# Fitting a helical minibinder to an SRPBCC family protein

A phenylalanine sits on a strand of our target, an SRPBCC family protein from Prosthecochloris, with leucine and valine for company. Beside this oily patch runs a helix that mixes hydrophobic side chains with glutamates and a histidine. A 68-residue minibinder lies across both features.

Target sequence: MAVEIKSSITRKIELGTDFDTVFGLLEDPPATARYFPKLENMEKLGDNSWRWDMERIGLGSVTFLKLSFNCRYRIERNKGVISWEPLDRDDRATIEGRLTVTTTDNGCRLDIESSGTGRLKLPAELEPILTSLATMVAEHLVDRFLHNIRDALNE

Starting binder sequence: MPSEKRKKEIIKMAKIILELWADFAEENGATEEDLDILEKGVEDAEKKDPDFVEGLDEQVKKLRKKLQ

Computed backbone of the complex, before any changes:
């Protein structure tokens, strides 16, 4: 009586801002997270570890689902990479991802890769419909994240 | 082997998930591609259990009309 939902998304955006400015904006996990819609709070769990507390999913006053993800971060400026991975891959909900900043002729390119899993106590027959919902949400959140970053850079 | 009670519960949950989808789409926008993906998901669910479900197709049609 359980269903496992998986999603992944890769997106990129061209920016007219230099590497140091873009990477400087993104290298602080809580500061970066504010550009991710529906992420209510980042709680520090330890050195380089954070909990993502997501906005609840529900109808009216009834909460259907409230998700949190416990992640370990790694900042690799020499490679232009900021990444996060689950502290425990056996958690019922996980998210992992990577931001890559690459210098270009006109500024830089920001690439995002994001993957998530969720194990829900719901009938397996619902998996295709749940996957459709998760896909739409993931695409929206990542697209808004990239546009929010560009807006913050006054582009 | 699923009982009629179980099938009714699953259909009810599916309709709740469609309501959640609609709420998100109304607040944030949905494209024609998003609706196509939802329709595919409903079709795939029906293939897994053909007795599953009058009413889901109707709800998807209502969502497409509402979001136009």
């Amino acid at each position: 009586m359980a269903v496992e939902i998986k999603s992944s998304i890769t997106r990129k955006i061209e920016l007219g801002t230099d590497f140091d400015t873009v990477f400087g904006l993104l290298e602080d996990p809580p500061a970066t997270a504010r550009y991710f819609p529906k992420l209510e709070n980042m709680e520090k769990l330890g050195d380089n570890s954070w909990r993502w507390d997501m906005e609840r999913i529900g109808l009216g006053s009834v909460t259907f689902l409230k998700l949190s993800f416990n992640c370990r971060y790694r900042i690799e400026r020499n490679k232009g990479v900021i990444s996060w991975e689950p502290l425990d891959r056996d958690d019922r909900a996980t998210i992992e991802g990577r931001l890559t900043v690459t210098t270009t002729d006109n500024g830089c390119r920001l690439d995002i890769e994001s993957s998530g899993t969720g194990r829900l106590k719901l009938p397996a027959e619902l998996e295709p419909i749940l996957t459709s919902l998760a896909t739409m949400v993931a695409e929206h959140l990542v697209d808004r994240f990239l546009h929010n970053i560009r807006d913050a850079l006054n582009e | 082997m699923p009982s009629e009670k179980r099938k009714k519960e699953i259909i009810k949950m599916a309709k709740i998930i469609l309501e959640l989808w609609a709420d998100f789409a109304e607040e944030n926008g949905a494209t024609e591609e998003d609706l196509d993906i939802l329709e595919k998901g409903v079709e795939d669910a029906e293939k897994k259990d053909p007795d599953f479900v009058e009413g889901l197709d109707e709800q998807v049609k209502k969502l497409r009309k509402k979001l136009q």

Each mutant is made from the baseline, the best design so far, and compared with it. All structures and binding effects here are computed, and only experiments could confirm them.

## 1. What do I16F and D34Q do?

In the binder's first helix, Ile16 rests against target Phe64. In its second, Asp34 touches target Met136 and lies near the similarly charged Glu139.

The mutant comes out ahead in the prediction and becomes the baseline. Phe16 reaches target Leu59, Val62 and Phe64, while Gln34 keeps the methionine contact and hydrogen-bonds to Glu139. Broader packing, relief of repulsion or both could be responsible.

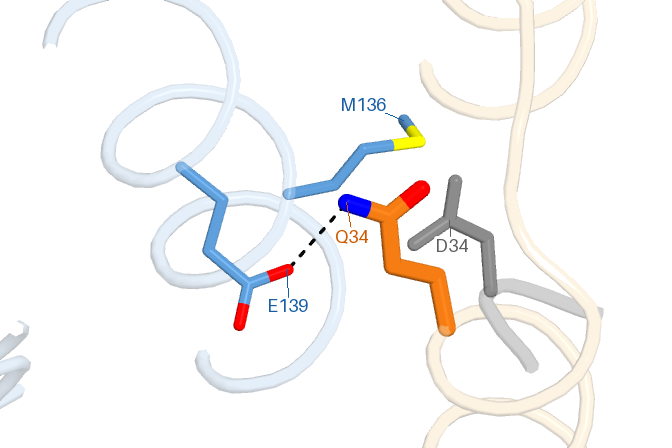
D34Q beside target Met136 and Glu139, with the old side chain gray, the new one orange and target residues blue. Dashes in these pictures mark polar contacts in a single prediction; the text counts only contacts that most of the models share.

## 2. How do A14F and F16I fare?

Binder Ala14 grazes target Leu126 and Ile129, while Phe16 covers the strand patch.

The result is a large predicted loss. Phe14 presses against both helix residues, but Ile16 only brushes target Leu59. Losing the ring at 16 may hurt, as may crowding at 14.

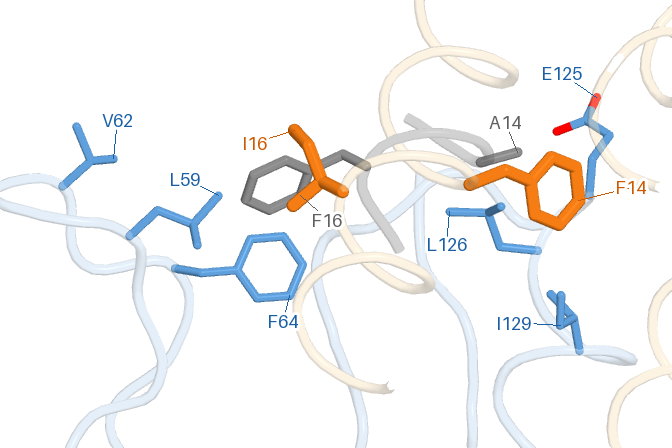
A14F and F16I with target Leu59, Val62, Phe64, Leu126 and Ile129.

## 3. What follows from E19D and I37N?

Binder Glu19 skims target Leu59, and Ile37, in the second helix, leans on target Ser132.

This pair is expected to enhance affinity and is carried forward. Both new side chains touch those partners only lightly, and binder Asp44 picks up target Pro128. Asparagine may suit the polar serine, though the contacts offer no clear explanation.

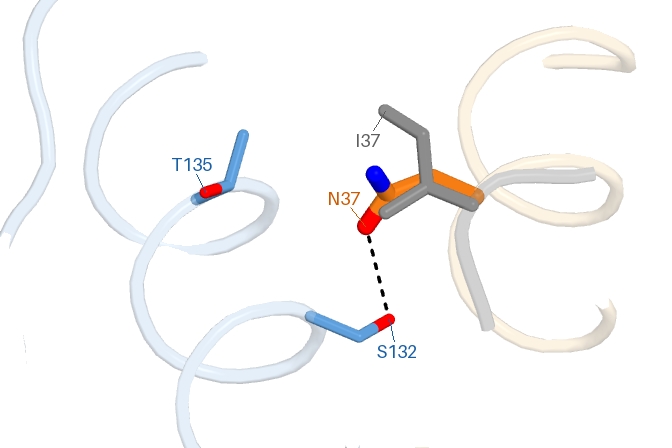
I37N near target Ser132 and Thr135.

## 4. Do E9I and E27K matter?

In the binder's first helix, Glu9 has no lasting partner and Glu27 just reaches target Lys38.

Predicted binding is about the same, so the baseline stays. Neither replacement holds a contact, suggesting that these glutamates contribute little here.

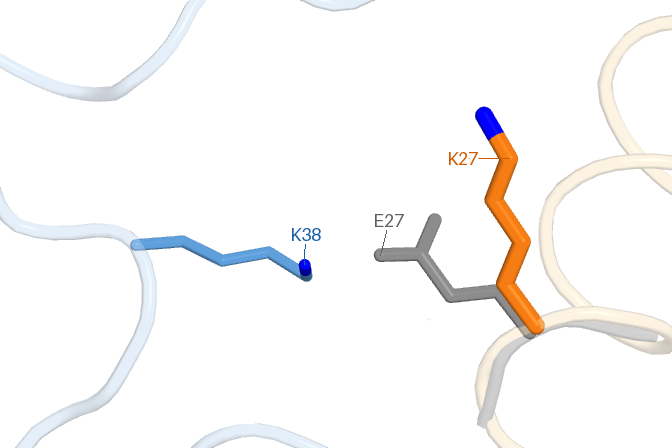
E27K with target Lys38.

## 5. What about M13E, L20I and E43R?

Binder Met13 lies against target Pro123 and Leu126, and Leu20 nestles among target Gly58, Leu59, Phe64 and Leu133. Binder Glu43 makes no regular contact.

The prediction is roughly a tie, and the baseline is kept. Glu13 meets target Leu122 and Leu126, Ile20 retains every partner except Gly58, and Arg43 stays free. Enough packing apparently survives.

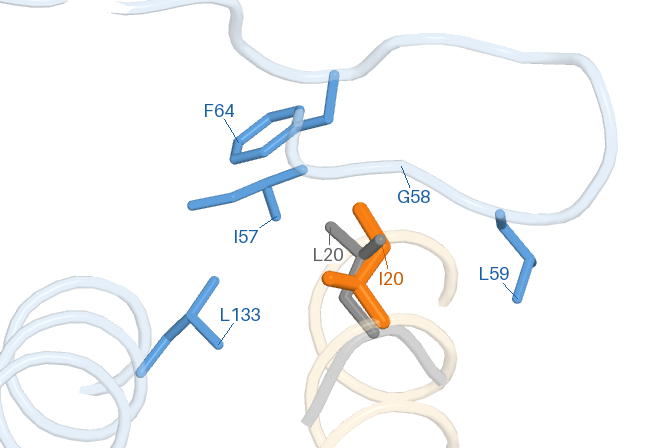
L20I among target Ile57, Gly58, Leu59, Phe64 and Leu133.

## 6. Where do R6W, F24L and K48L lead?

Binder Arg6 and Lys48 form salt bridges with target Glu125 and Glu127, respectively. Binder Phe24 contacts target Lys38, Met136, Val137 and His140.

This mutant falls far behind in the prediction. Trp6 finds target Pro123, but both bridges vanish and Leu24 keeps only Met136. Lost charge pairing and thinner packing are both plausible causes.

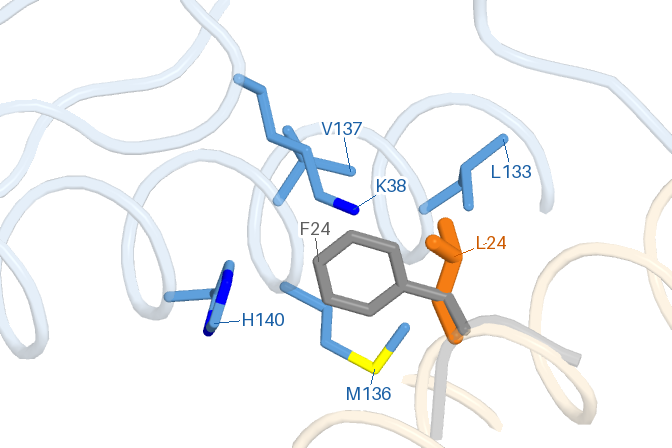
F24L with target Lys38, Met136, Val137 and His140.

## 7. How does the site take F24Y and Q34S?

Binder Phe24 has those same four partners, and Gln34 touches target Met136 while hydrogen-bonding to Glu139.

The substitutions are predicted to diminish binding. Tyr24 loses target Lys38, and Ser34 keeps the hydrogen bond but leaves Met136. The tyrosine hydroxyl may fit poorly, or serine may be too short to pack.

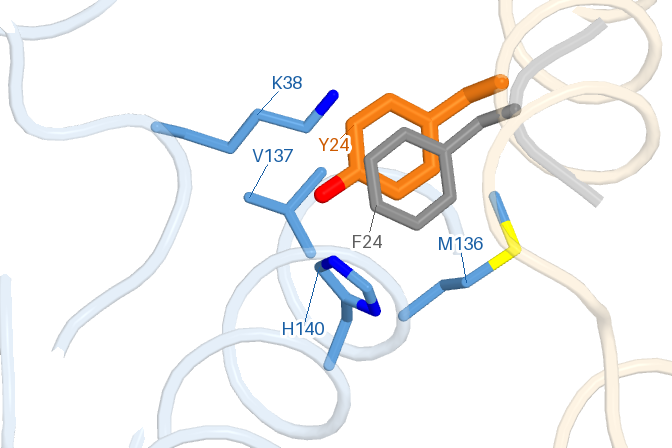
F24Y beside target Lys38, Met136, Val137 and His140.

## 8. What happens with D19W, L20T and V42Y?

Binder Asp19 brushes target Leu59, Leu20 sits between the target's strands and helix, and Val42 rests on target Ile129.

By the model, this mutant is far less likely to bind. It cannot be placed reliably, so its contacts are unknown. Polar threonine in an oily hollow, or the bulk of either new aromatic, could spoil the fit.

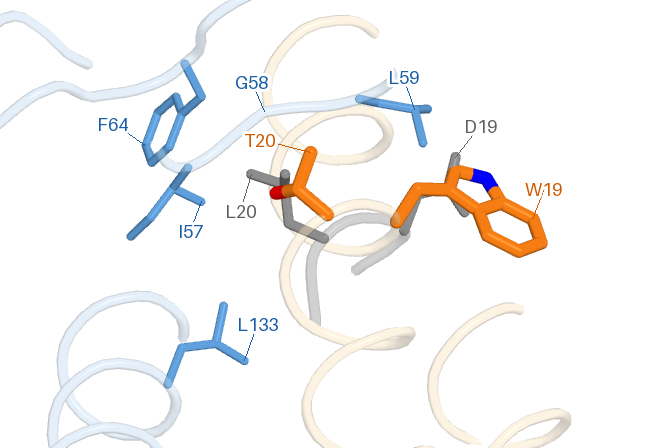
L20T and D19W with target Ile57, Gly58, Leu59, Phe64 and Leu133.

## 9. What is the effect of M13R and V42S?

Both binder positions make nonpolar contacts, Met13 with target Pro123 and Leu126, and Val42 with target Ile129.

A large predicted loss follows, with no trustworthy arrangement of the complex. Charged and polar groups probably make poor covers for this hydrophobic stretch, though the two effects cannot be separated.

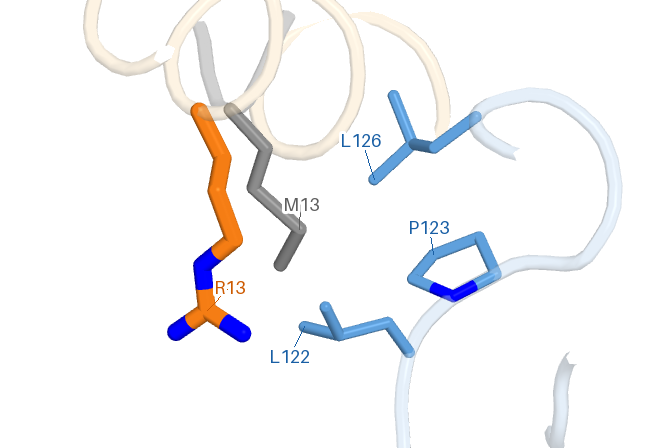
M13R overlaid on the baseline's pose, near target Leu122, Pro123 and Leu126.

## 10. Do P2L and D49E shift anything?

Neither Pro2, at the binder's tip, nor Asp49, in its loop, consistently touches the target.

Expected affinity hardly moves, and the baseline stands. Leu2 grazes target Glu125 and Glu49 stays unpaired. Binder Arg6 loses its salt bridge, hinting that this pairing is dispensable.

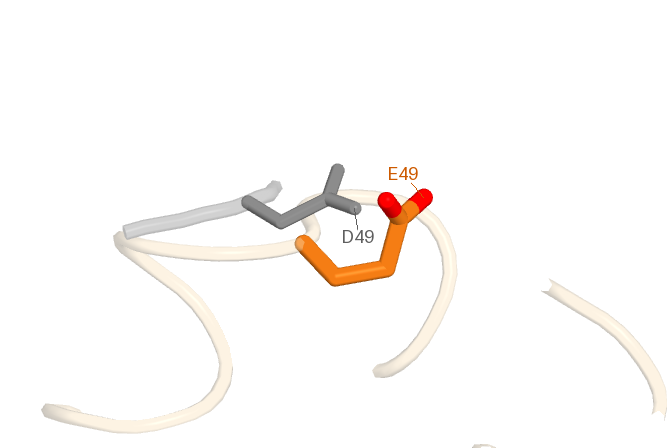
D49E, with no target residue close enough to draw.

## 11. What comes of F16S, A25G and K48E?

In the baseline, binder Phe16 lies on target Leu59 and Phe64, Ala25 skims target Met136, and Lys48 pairs with target Glu127.

The trio is expected to reduce affinity. Ser16 scarcely reaches the strands, Gly25 still skims Met136, and Glu48 has no partner. Losing the ring again looks costly, but the broken salt bridge or a helix loosened by glycine could contribute.

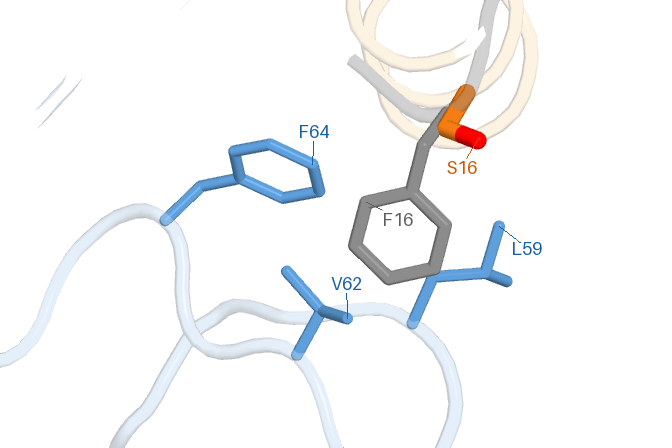
F16S facing target Leu59, Val62 and Phe64.

## 12. How do A14G, W21A and K65E play out?

Binder Trp21 hydrogen-bonds to target Ser132 and packs against it, Leu133 and Met136. Binder Ala14 grazes target Leu126 and Ile129, while Lys65, in the third helix, has no steady partner.

The outcome is a predicted gain, giving a new baseline. Gly14 and Ala21 make only glancing contact, and Glu65 nothing lasting. Binder Asn37 gains a backbone hydrogen bond with target Ser132, and Asp49 meets target Glu125, though some packing disappears elsewhere. Removing bulk may let the helices settle differently, but the contacts do not fully explain the result.

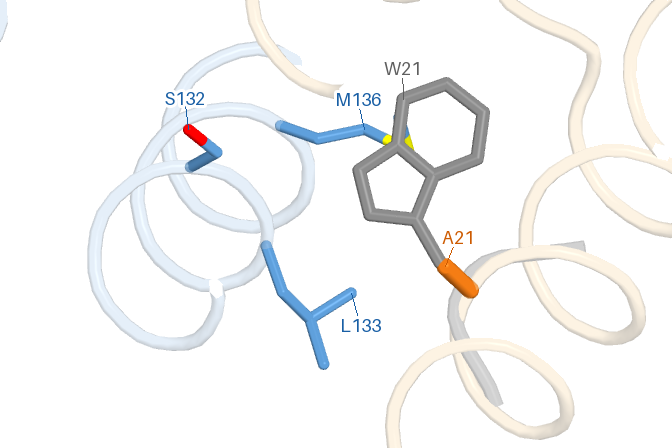
W21A beside target Ser132, Leu133 and Met136.

## 13. What do E9I and M13E bring?

Binder Glu9 remains unengaged, and Met13 now rests only on target Pro123.

The mutant comes out behind in the prediction. Ile9 takes up Pro123, Glu13 shifts to target Leu122, and binder Asp49 and Phe52 lose target Glu125. A carboxylate may be unwelcome among nonpolar neighbors, although the earlier baseline tolerated it in mutant 5.

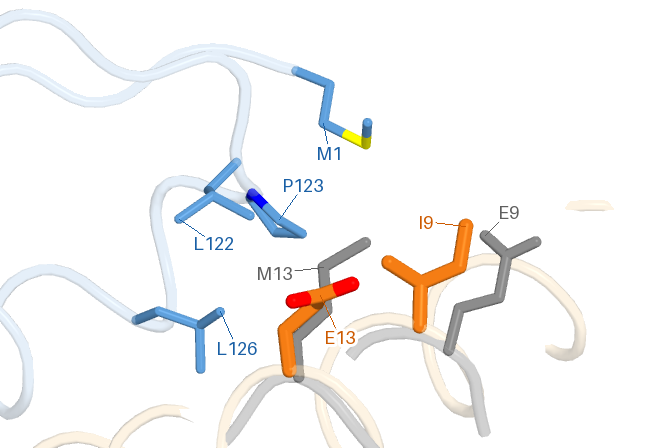
M13E and E9I near target Leu122, Pro123 and Leu126.

## 14. How do P2L and L20I compare?

Binder Pro2 has no stable contact, whereas Leu20 fits against target Gly58, Leu59 and Phe64.

The model makes this mutant less likely to bind. Leu2 stays free and Ile20 holds only Phe64. Both substitutions appeared in neutral mutants earlier, so this baseline may depend more on leucine's shape at 20.

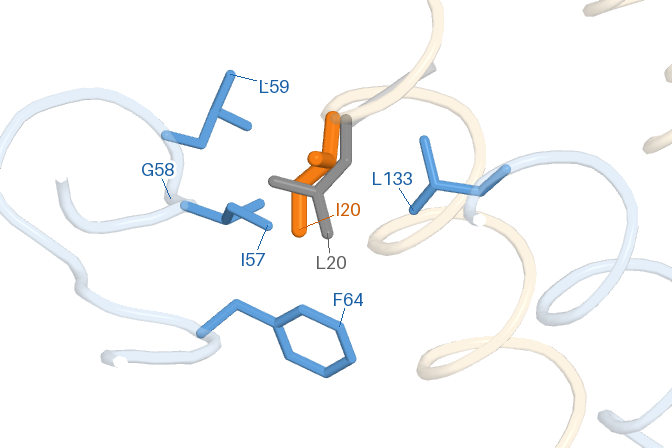
L20I with target Gly58, Leu59 and Phe64.

## 15. What if P2L accompanies M13E?

Of the two original binder residues, only Met13 has a regular partner, target Pro123.

Together they give a predicted loss. Leu2 brushes target Glu125, Glu13 touches target Leu122 and Pro123, and binder Asn28 loses its hydrogen bond to target His140. Since position 13 stays in contact, its charge may be the trouble.

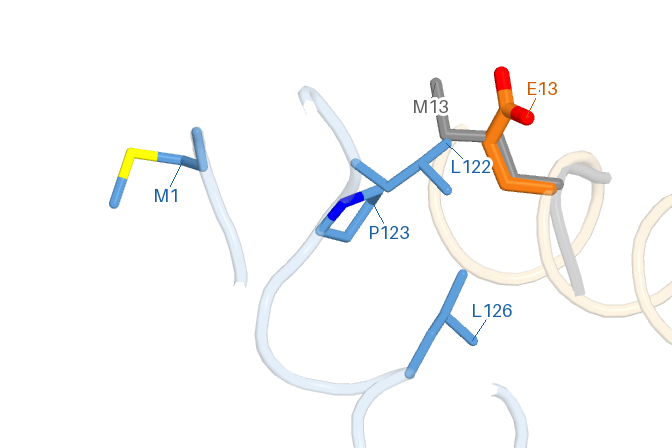
M13E beside target Leu122, Pro123 and Leu126.

## 16. How do P2L, M13E and L20I combine?

Binder Pro2 starts free, Met13 on target Pro123, and Leu20 on the target's strands.

The combination is predicted to diminish binding. Leu2 and Glu13 repeat their contacts from mutant 15, while Ile20 reaches target Leu59 and Phe64 but misses Gly58. The contrast with mutant 5 suggests that tolerance depends on the surrounding sequence.

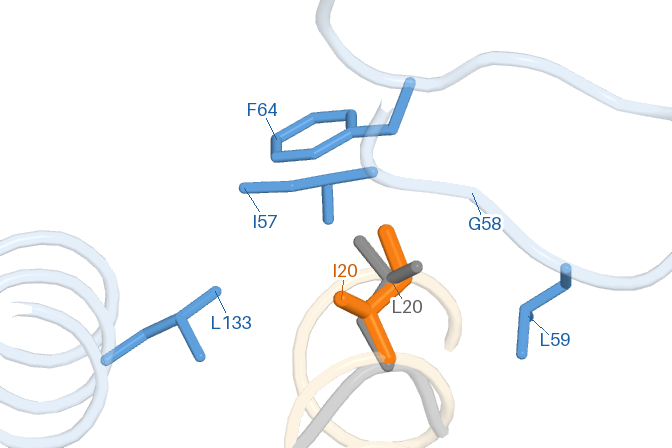
L20I amid target Ile57, Gly58, Leu59, Phe64 and Leu133.

## 17. What changes with A22G and E43R?

Neither Ala22, in the binder's first helix, nor Glu43, in its second, keeps hold of the target.

These substitutions are expected to reduce affinity. The replacements also lack partners, so contacts give no explanation. Glycine may destabilize the helix.

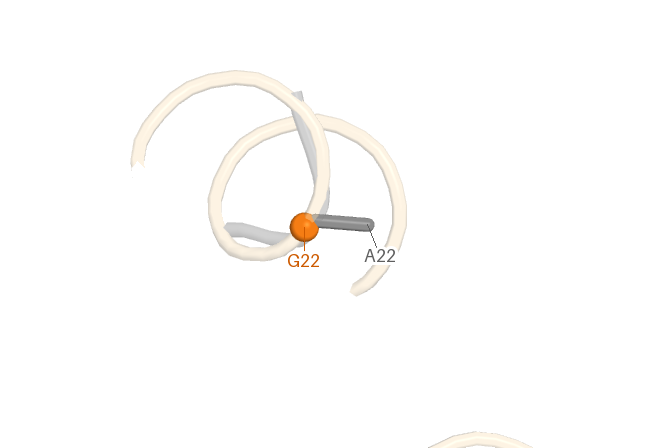
A22G, with no target residue near enough to show.

## 18. What results from M13E and G55V?

Binder Met13 meets target Pro123, while Gly55 sits in a binder loop without a steady target contact.

This pair lands behind in the prediction. Glu13 touches target Leu122 and Pro123, and Val55 finds no partner. Misplaced charge could be responsible, or valine could strain a loop that needs glycine's flexibility.

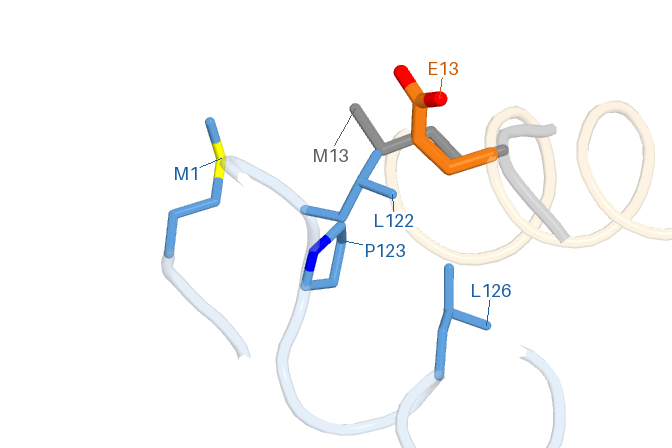
M13E with target Leu122, Pro123 and Leu126.

## What the target wants

The best design is mutant 12, which comes out far ahead of the start in the prediction. It carries A14G, F16 from I16F, E19D, W21A, D34Q, I37N and K65E, and its interface is modelled with confidence.

Final binder sequence: MPSEKRKKEIIKMGKFILDLAADFAEENGATEEQLDNLEKGVEDAEKKDPDFVEGLDEQVKKLREKLQ

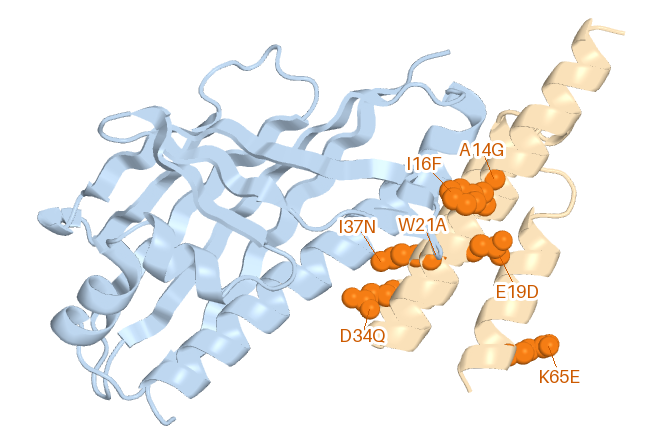
The final complex, with the target pale blue, the binder pale orange and side chains that differ from the start as orange spheres.

The predictions favor a hydrophobic stripe along the binder's first helix. Aromatic Phe16 and aliphatic Leu20 cover the target's strands around Leu59 and Phe64. Binder Ile10, Met13 and Ile17 follow the target from Pro123 to Leu130, and Phe24 lays a ring against target Met136, Val137 and His140. On the binder's second helix, compact Val42 and Ala45 cover target Ile129.

Polar partners line the edges. Binder Arg6 pairs with target Glu125, while neutral Asn28, Gln34 and Asn37 hydrogen-bond to target His140, Glu139 and Ser132, respectively, the last through a backbone bond. Small residues suffice at binder positions 14 and 21.

Because substitutions always came in groups, lessons about single positions remain inferences. Still, the predictions favor keeping phenylalanine at binder positions 16 and 24 and leucine at 20, while avoiding charge at 13, polar replacements at 20 and 42, and an acid facing target Glu139.